# Nanobody variants against ribosomal protein uL22

An arginine projected from a helix of the target, large ribosomal subunit protein uL22, and met a glutamate of the starting nanobody in a salt bridge. Binding was never measured; every structure and outcome here came from a structure prediction model.

Target: MEAICKLRYQRYGRRKVGQLLDQIRGKSLFQAEQILANIPMKATELVNDAVRSAGANLSVKLGKKLDLKTVWVTTAYADQGPMKMLRRVQPGPQGRAMPFKRKMCHITVAVSDIKGGAGK

Starting nanobody: QVQLVESGGALVQPGGSLRLSCAASGRGFSTYEMRWYRQAPGKEREWVAYISSSYGRTLYEDSVKGRFTISRDDARNTVYLQMNSLKPEDTAVYYCAAVRQESVSLEVYWGQGTQVTVSS

Here is the predicted structure of the unmutated complex.
Amino acid sequence: MEAICKLRYQRYGRRKVGQLLDQIRGKSLFQAEQILANIPMKATELVNDAVRSAGANLSVKLGKKLDLKTVWVTTAYADQGPMKMLRRVQPGPQGRAMPFKRKMCHITVAVSDIKGGAGK
Amino acid sequence: QVQLVESGGALVQPGGSLRLSCAASGRGFSTYEMRWYRQAPGKEREWVAYISSSYGRTLYEDSVKGRFTISRDDARNTVYLQMNSLKPEDTAVYYCAAVRQESVSLEVYWGQGTQVTVSS
Repeated sequence: MEAICKLRYQRYGRRKVGQLLDQIRGKSLFQAEQILANIPMKATELVNDAVRSAGANLSVKLGKKLDLKTVWVTTAYADQGPMKMLRRVQPGPQGRAMPFKRKMCHITVAVSDIKGGAGK
Repeated sequence: QVQLVESGGALVQPGGSLRLSCAASGRGFSTYEMRWYRQAPGKEREWVAYISSSYGRTLYEDSVKGRFTISRDDARNTVYLQMNSLKPEDTAVYYCAAVRQESVSLEVYWGQGTQVTVSS
């Protein structure tokens, strides 16, 4: 049985979130929690929320509480969301635009009670 | 175990406001993190809002940020979702969830849902 959580339009860079997701991909939810607990970043809270949300969805499908040691992160990735380059014209003789980046990503986490996934 | 009952769902016009309540029965409400989810017809259940067990942290899905507010009253064992500036895309069944991790298990409890419809 597999369940998924998607968090769209998160104000975090895909690279940072992707690095966190890479470390938990294939791990049990118990291992993933321990890994994330040792990484004190704001993005870590977001990844924890995604994993817990996928776990909650799986619990509903199974109709029982989960043993975190036998539930696995089978999918974990981040996609590039809309990135808006903001231009700022500085007052002065040169008046050049200086772009800012507003990073966004979409996060997908799937979990399963079958190691390696349900095979679809 | 904790049992959850949502209430407050209604038909409202676009731009309107609605306050959902989720009453919990059972012990230990203050130790649960509380979440709101919603499910539109033909779509997967998606996370909307989160409030931690210690009254500290709230998080929102980006499409509702600035419009929805989650809050909790531990003395009354109730969590709320104040929804302002409602749009037709907010139409869904809204579910509350109580989530708590105990060592190696994830406890997740869901209510039965309350229907919110935003239309002219």

Numbering ran sequentially along each chain, with no antibody scheme, and residues belong to the nanobody unless marked as the target's. That salt bridge joined target Arg52 to Glu33 in CDR1. CDR2 faced target Glu45 and Asp49, while CDR3 paired its backbone with target Leu66 and Leu68. Each mutant was compared with the baseline, the best design up to that point.

Mutant 1. Phenylalanine went in place of Val104, a CDR3 residue that lay against target Phe30 and Lys69 and shared a backbone hydrogen bond with target Leu68. The mutation was predicted to be harmless, but was not kept. The ring made the same contacts, suggesting that extra bulk added little here.

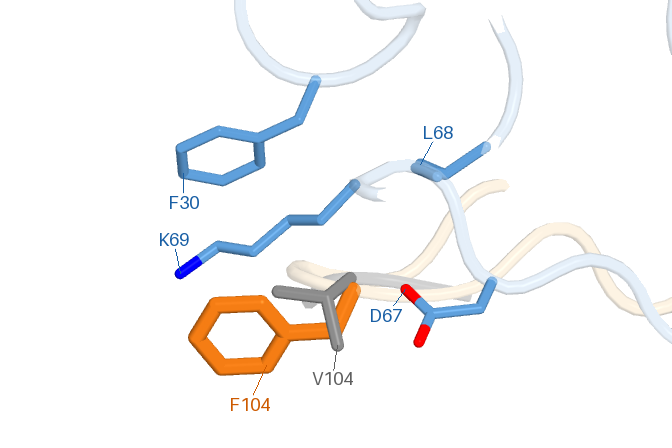
Phenylalanine (orange) in place of Val104 (gray), with target Phe30, Leu68 and Lys69 in blue. Each close-up shows one of several predicted models, with close polar atoms joined by dashes; the discussion ignores those that don't recur across predictions.

Mutant 2. Isoleucine in place of Val99, which had no consistent target contact, accompanied glutamate in place of Leu106. That CDR3 leucine had nestled among target Gly55, Leu66 and Leu68, its backbone hydrogen-bonded to that of target Leu66. Predicted affinity decreased, and the baseline stood. The model could not place the nanobody reliably, possibly because a charge had entered a nonpolar patch.

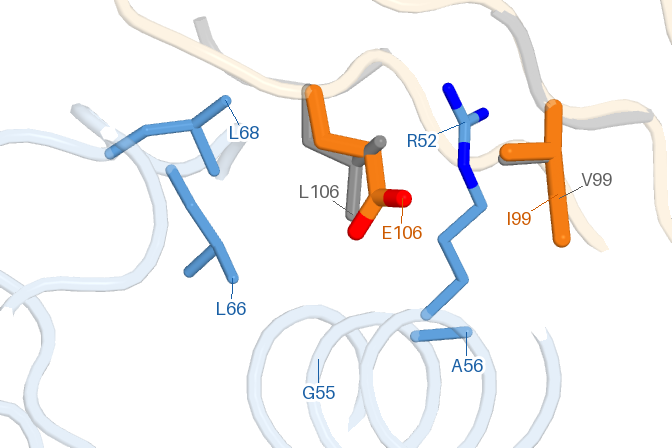
Glutamate in place of Leu106 and isoleucine in place of Val99, overlaid on the baseline pose near target Ala56, Leu66 and Leu68.

Mutant 3. Aspartate went in place of Thr31, which had no stable partner, and serine in place of Val108, which touched target Ala56 and Ser59. Predicted affinity was essentially unchanged, and neither was retained. Ser108 hydrogen-bonded to target Ser59, perhaps compensating for the lost packing, while Asp62 left target Tyr9.

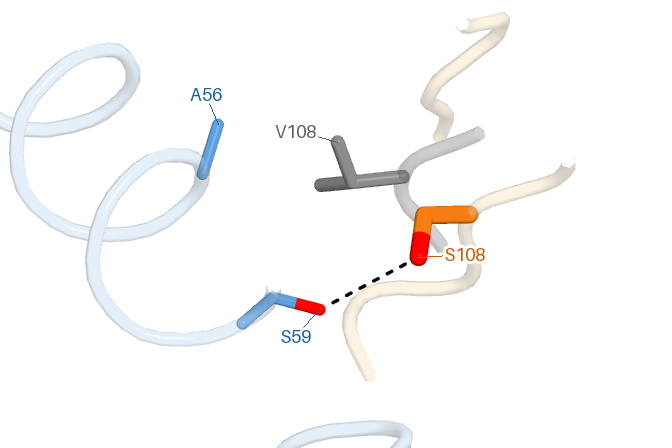
Serine in place of Val108, beside target Ala56 and Ser59.

Mutant 4. This carried arginine in place of Ser105, which grazed target Leu66 and Leu68, and aspartate in place of Leu106, which pressed against both. It was predicted to bind worse and was dropped. No dependable arrangement emerged. Stripping water from a carboxylate between leucines is costly, though the arginine may also have contributed.

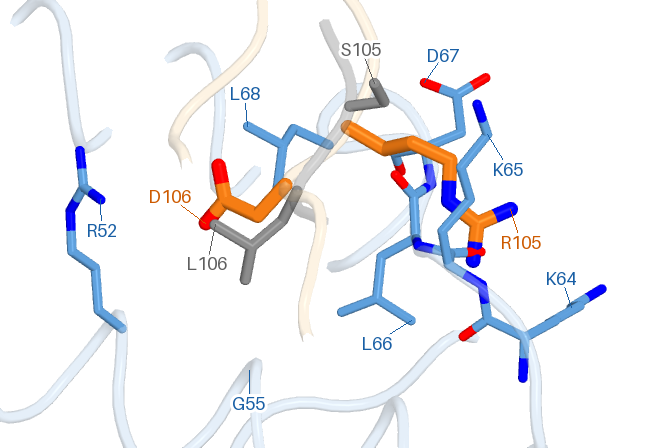
Aspartate in place of Leu106 and arginine in place of Ser105, overlaid on the baseline pose near target Lys65, Leu66 and Leu68.

Mutant 5. Proline went in place of Ser103, which brushed target Phe30 and Leu68, and glycine in place of Ser105, lightly touching target Leu66 and Leu68. By the model, this mutant was less likely to bind, and it was set aside. Its placement was uncertain. Proline restricts a backbone and glycine loosens it, so either could have disturbed the pairing of CDR3 with the target loop.

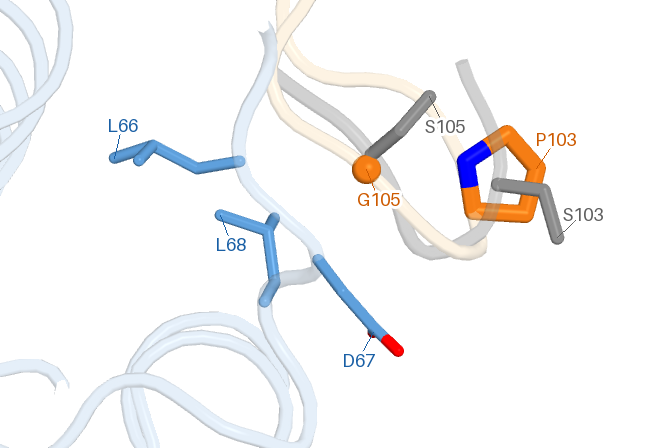
Proline in place of Ser103 and glycine in place of Ser105, with target Leu66, Asp67 and Leu68.

Mutant 6. Glutamine in place of Arg35, the CDR1 hydrogen-bond partner of target Ser53, came with aspartate in place of Ser105, at the fringe of target Leu66 and Leu68. The pair was predicted to be harmful and was discarded. The complex was poorly defined. Glutamine may have lacked arginine's reach, but its effect was not isolated.

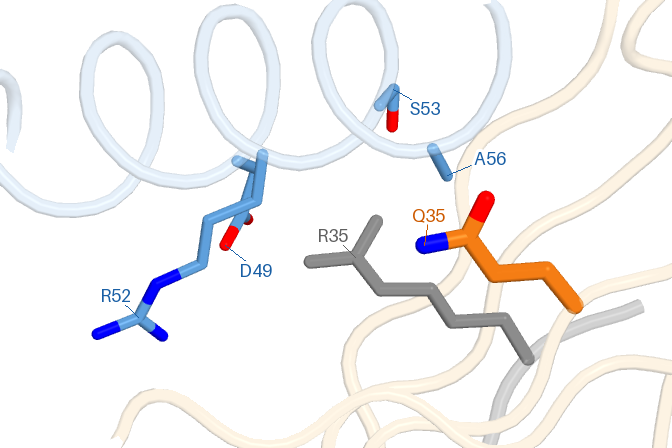
Glutamine in place of Arg35, facing target Arg52, Ser53 and Ala56.

Mutant 7. Lysine went in place of Arg57, which formed a salt bridge from CDR2 to target Glu45, and tyrosine in place of Leu106, seated against target Gly55, Leu66 and Leu68. Predicted affinity fell, so neither was kept. The model settled on no clear binding mode. Tyrosine may have crowded the patch, or lysine may have served the salt bridge less well.

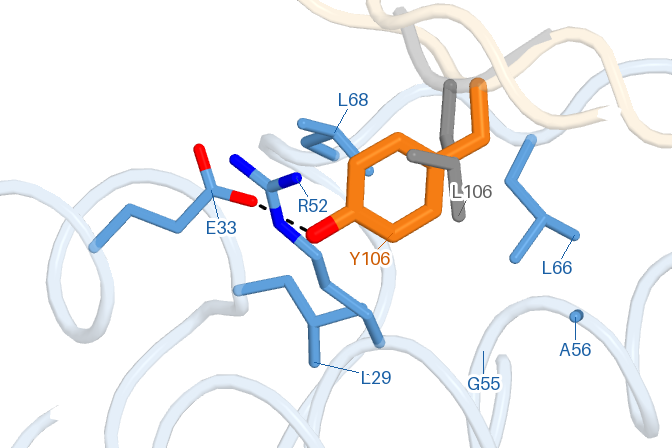
Tyrosine in place of Leu106, among target Gly55, Leu66 and Leu68.

Mutant 8. Tyrosine in place of Val104 and glutamine in place of Leu106 altered both residues that paired with the backbone of target Leu66 and Leu68. The mutant was predicted to bind worse and went no further. Its contacts could not be trusted. Since position 104 had tolerated a ring, the polar glutamine seemed the likelier cause.

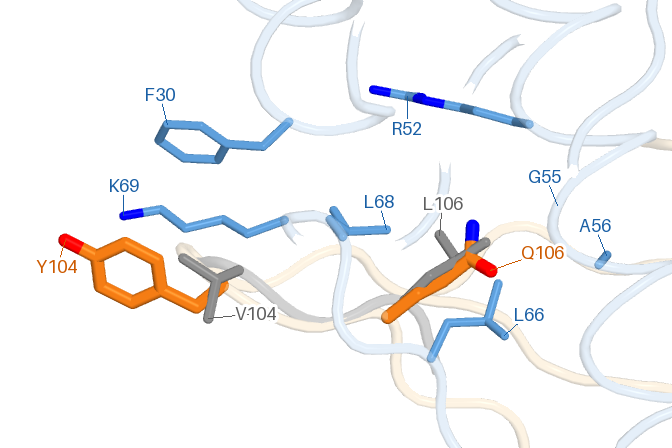
Tyrosine in place of Val104 and glutamine in place of Leu106, with target Phe30, Leu66 and Leu68.

Mutant 9. Threonine went in place of Ser105, which only skimmed target Leu66 and Leu68. The model found binding about equally likely, and serine stayed. Threonine, larger by a methyl group, rested against target Lys65, apparently a contact of little consequence.

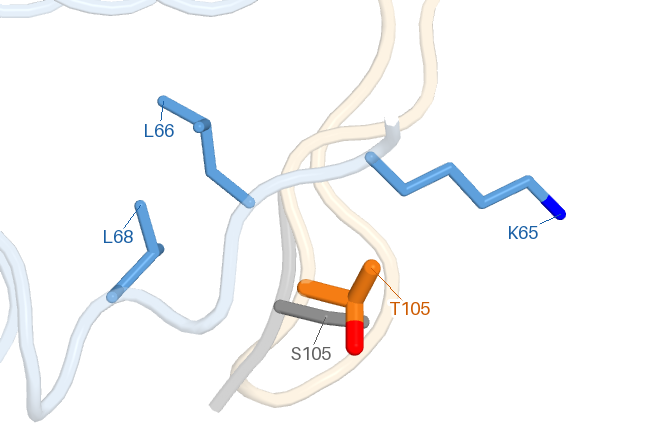
Threonine in place of Ser105, near target Lys65, Leu66 and Leu68.

Mutant 10. Lysine in place of Arg57, the partner of target Glu45, was tested alone. It was predicted to be harmful and was not adopted. The nanobody lost its well-defined position although the charge was preserved. Arginine's broad guanidinium group, able to donate several hydrogen bonds, probably suited this acidic stretch of helix better.

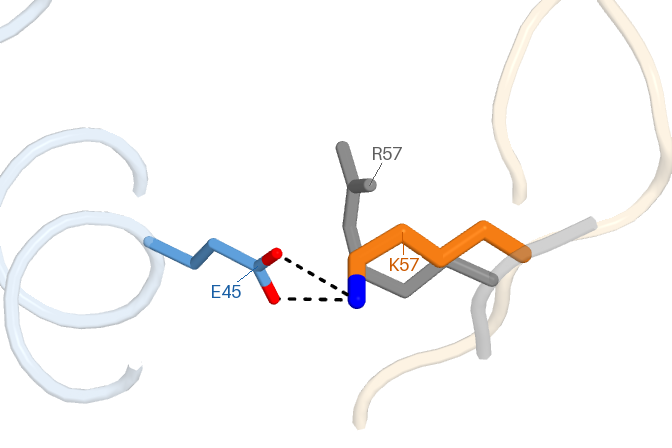
Lysine in place of Arg57, opposite target Glu45.

Mutant 11. Leucine went in place of Arg57, which bridged to target Glu45, and aspartate in place of Leu106, which met the target's two loop leucines. Predicted affinity decreased, leaving the baseline as it was. No reliable complex was modelled. Both mutations plausibly mismatched their surroundings, one removing a paired charge and the other putting a charge against hydrocarbon.

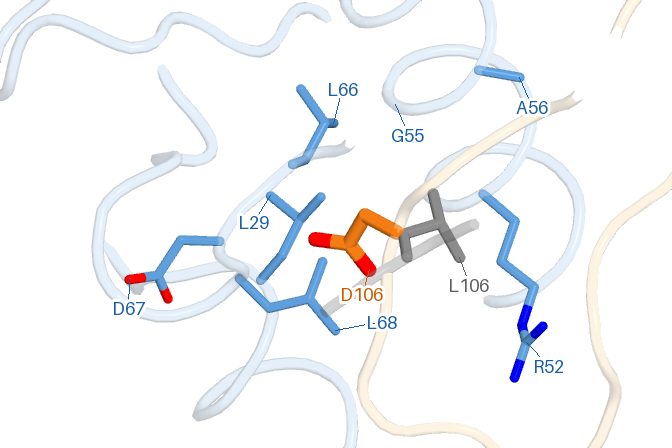
Aspartate in place of Leu106, overlaid on the baseline pose with target Gly55, Leu66 and Leu68.

Mutant 12. Tyrosine in place of Glu33, the salt-bridge partner of target Arg52, was combined with tryptophan in place of Val108, which lay on target Ala56 and Ser59. Binding became less likely, by the model, and both were dropped. The docking was ambiguous. The missing negative charge, a bulky indole against the helix, or both could have been responsible.

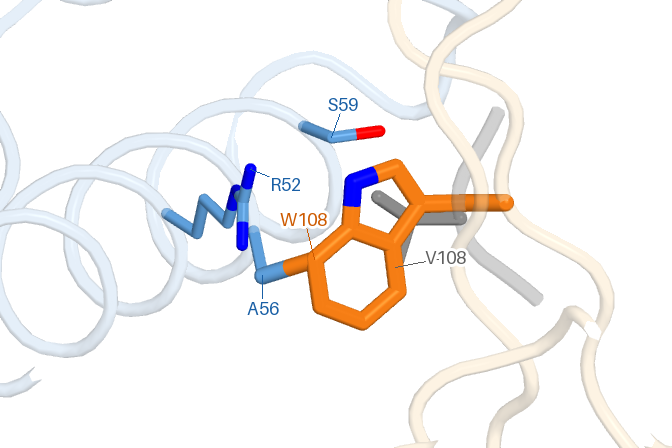
Tryptophan in place of Val108, with target Arg52, Ala56 and Ser59.

Mutant 13. Glycine went in place of Tyr55, a CDR2 residue without a lasting target contact, and serine in place of Val108, which touched target Ala56 and Ser59. This mutant was predicted to bind better and became the baseline. Ser108 hydrogen-bonded to target Ser59, Arg35 and Val99 gained contact with target Ala56, and Tyr37 reached target Val60, while Val104 left target Lys69. Ser108 had brought no gain in mutant 3, so the glycine may have helped the nanobody settle, though it was never tested alone.

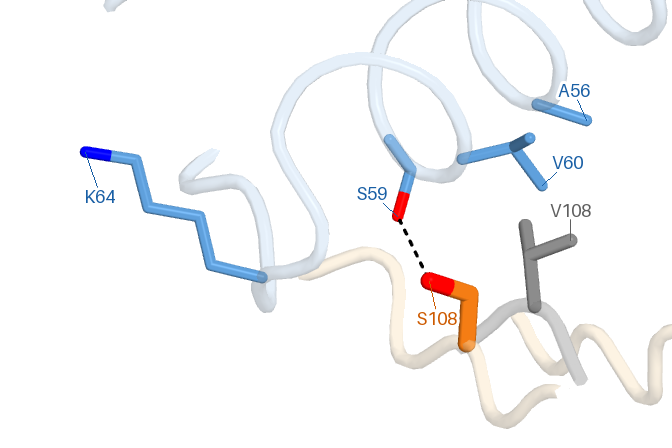
Serine in place of Val108, near target Ala56, Ser59 and Val60.

Mutant 14. Serine went in place of Arg100, a CDR3 residue in marginal contact with target Arg52. Predicted affinity decreased, and arginine was retained. The model no longer positioned the nanobody with confidence, which so faint a contact did not explain.

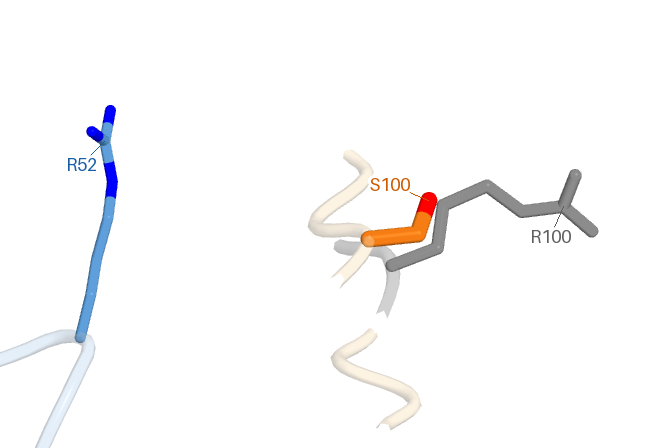
Serine in place of Arg100, near target Arg52.

Mutant 15. Tyrosine went in place of Arg35, which hydrogen-bonded to target Ser53 and leaned on it and target Ala56. Alongside came aspartate in place of Gly56, which had no regular partner. The pair was predicted to be helpful and was carried forward. Tyr35 kept the packing, while Asp56 made no steady contact. Arg45 reached target Val60 and Tyr50 hydrogen-bonded to target Asp49, as Val99 left target Ala56 and Ser105 left target Lys65. A flat ring may have fitted the small helix residues well, but the two mutations were not separated.

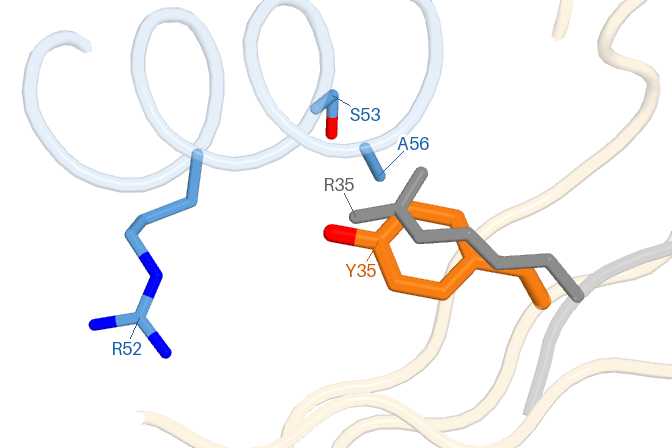
Tyrosine in place of Arg35, with target Arg52, Ser53 and Ala56.

Mutant 16. Aspartate went in place of Tyr35, which covered target Ser53 and Ala56. The mutant was predicted to bind far worse and was discarded. It had no trustworthy placement. A short, charged side chain presumably could not cover the same surface.

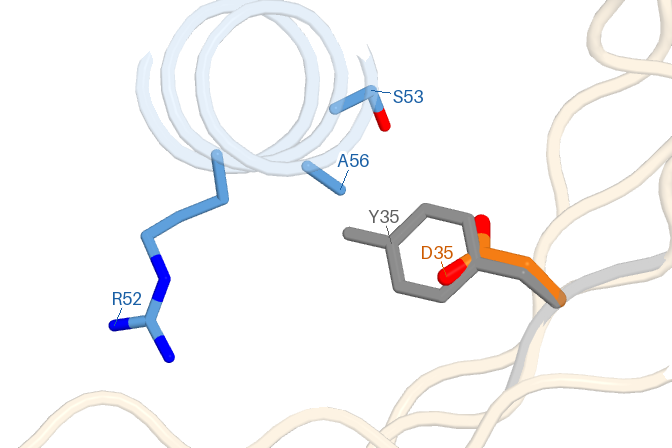
Aspartate in place of Tyr35, overlaid on the baseline pose with target Arg52, Ser53 and Ala56.

Mutant 17. Glycine went in place of Ser103, which had no persistent target contact in this baseline. Predicted affinity increased greatly, and the mutation was kept. Gly103 merely grazed target Phe30, but Tyr35 and Ser105 gained hydrogen bonds to the backbones of target Arg52 and Leu66, respectively. Leu106 gained packing against target Leu68, while Asp62 lost a salt bridge to target Arg8. Glycine's wider range of backbone angles probably let CDR3 seat more closely.

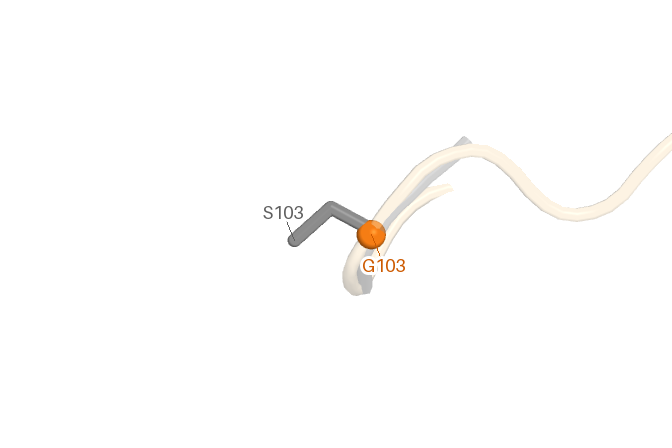
Glycine in place of Ser103, with no target residue near enough to be drawn.

Mutant 18. Glutamate went in place of Arg100, which still only brushed target Arg52. The mutation was predicted to be very harmful and was rejected. Glu100 found no stable partner, Ser105 lost its hydrogen bond to target Leu66, and Leu106 left target Gly55. Simple charge pairing would have favored glutamate, so this result and mutant 14 suggested an indirect role for arginine, perhaps in shaping CDR3.

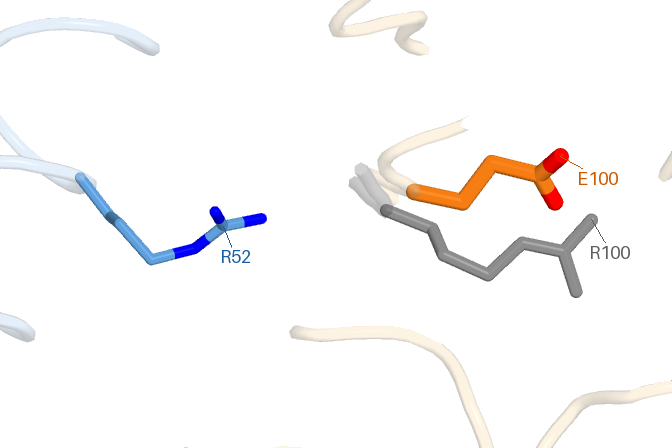
Glutamate in place of Arg100, near target Arg52.

Mutant 19. Threonine went in place of Tyr35, which lay over target Ser53 and Ala56 and hydrogen-bonded to the backbone of target Arg52. By the model, binding was far less likely, and tyrosine stayed. The interface could not be assigned reliably. As uncharged threonine shared aspartate's fate, insufficient reach seemed the common cause.

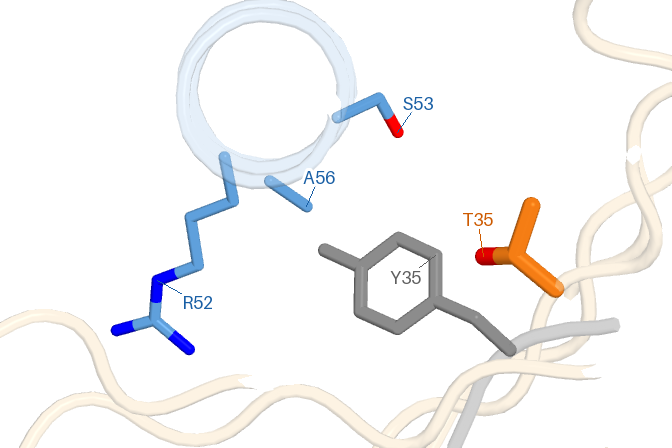
Threonine in place of Tyr35, with target Arg52, Ser53 and Ala56.

The best design overall was mutant 17, predicted to bind far better than the start, with a confidently modelled interface. It carried tyrosine in place of Arg35, glycine in place of Tyr55, aspartate in place of Gly56, glycine in place of Ser103 and serine in place of Val108.

Final nanobody: QVQLVESGGALVQPGGSLRLSCAASGRGFSTYEMYWYRQAPGKEREWVAYISSSGDRTLYEDSVKGRFTISRDDARNTVYLQMNSLKPEDTAVYYCAAVRQEGVSLESYWGQGTQVTVSS

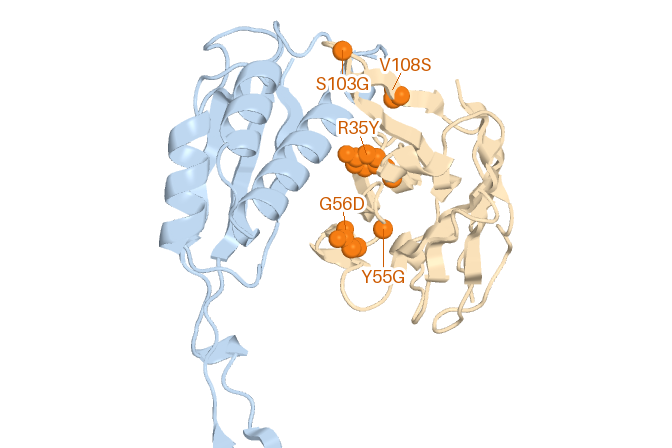
The final complex, with the target pale blue, the nanobody pale orange and side chains differing from the start as orange spheres.

Along the target helix, the predictions favored tyrosine at position 35 over target Ser53 and Ala56, and arginine at 57 against target Glu45 and Asp49. Glu33 paired with target Arg52, Tyr50 bonded to target Asp49, and framework Tyr37, Arg45 and Trp110 gathered around target Val60, though none of these was tested singly.

At the target loop, they favored backbone pairing through positions 104 and 106, with valine or phenylalanine at 104 and leucine at 106, supported by glycine at 103 and arginine at 100. They argued against short side chains at 35, lysine at 57, and serine or glutamate at 100. Charged, polar or aromatic replacements for Leu106 also looked best avoided, although each had come with a second mutation.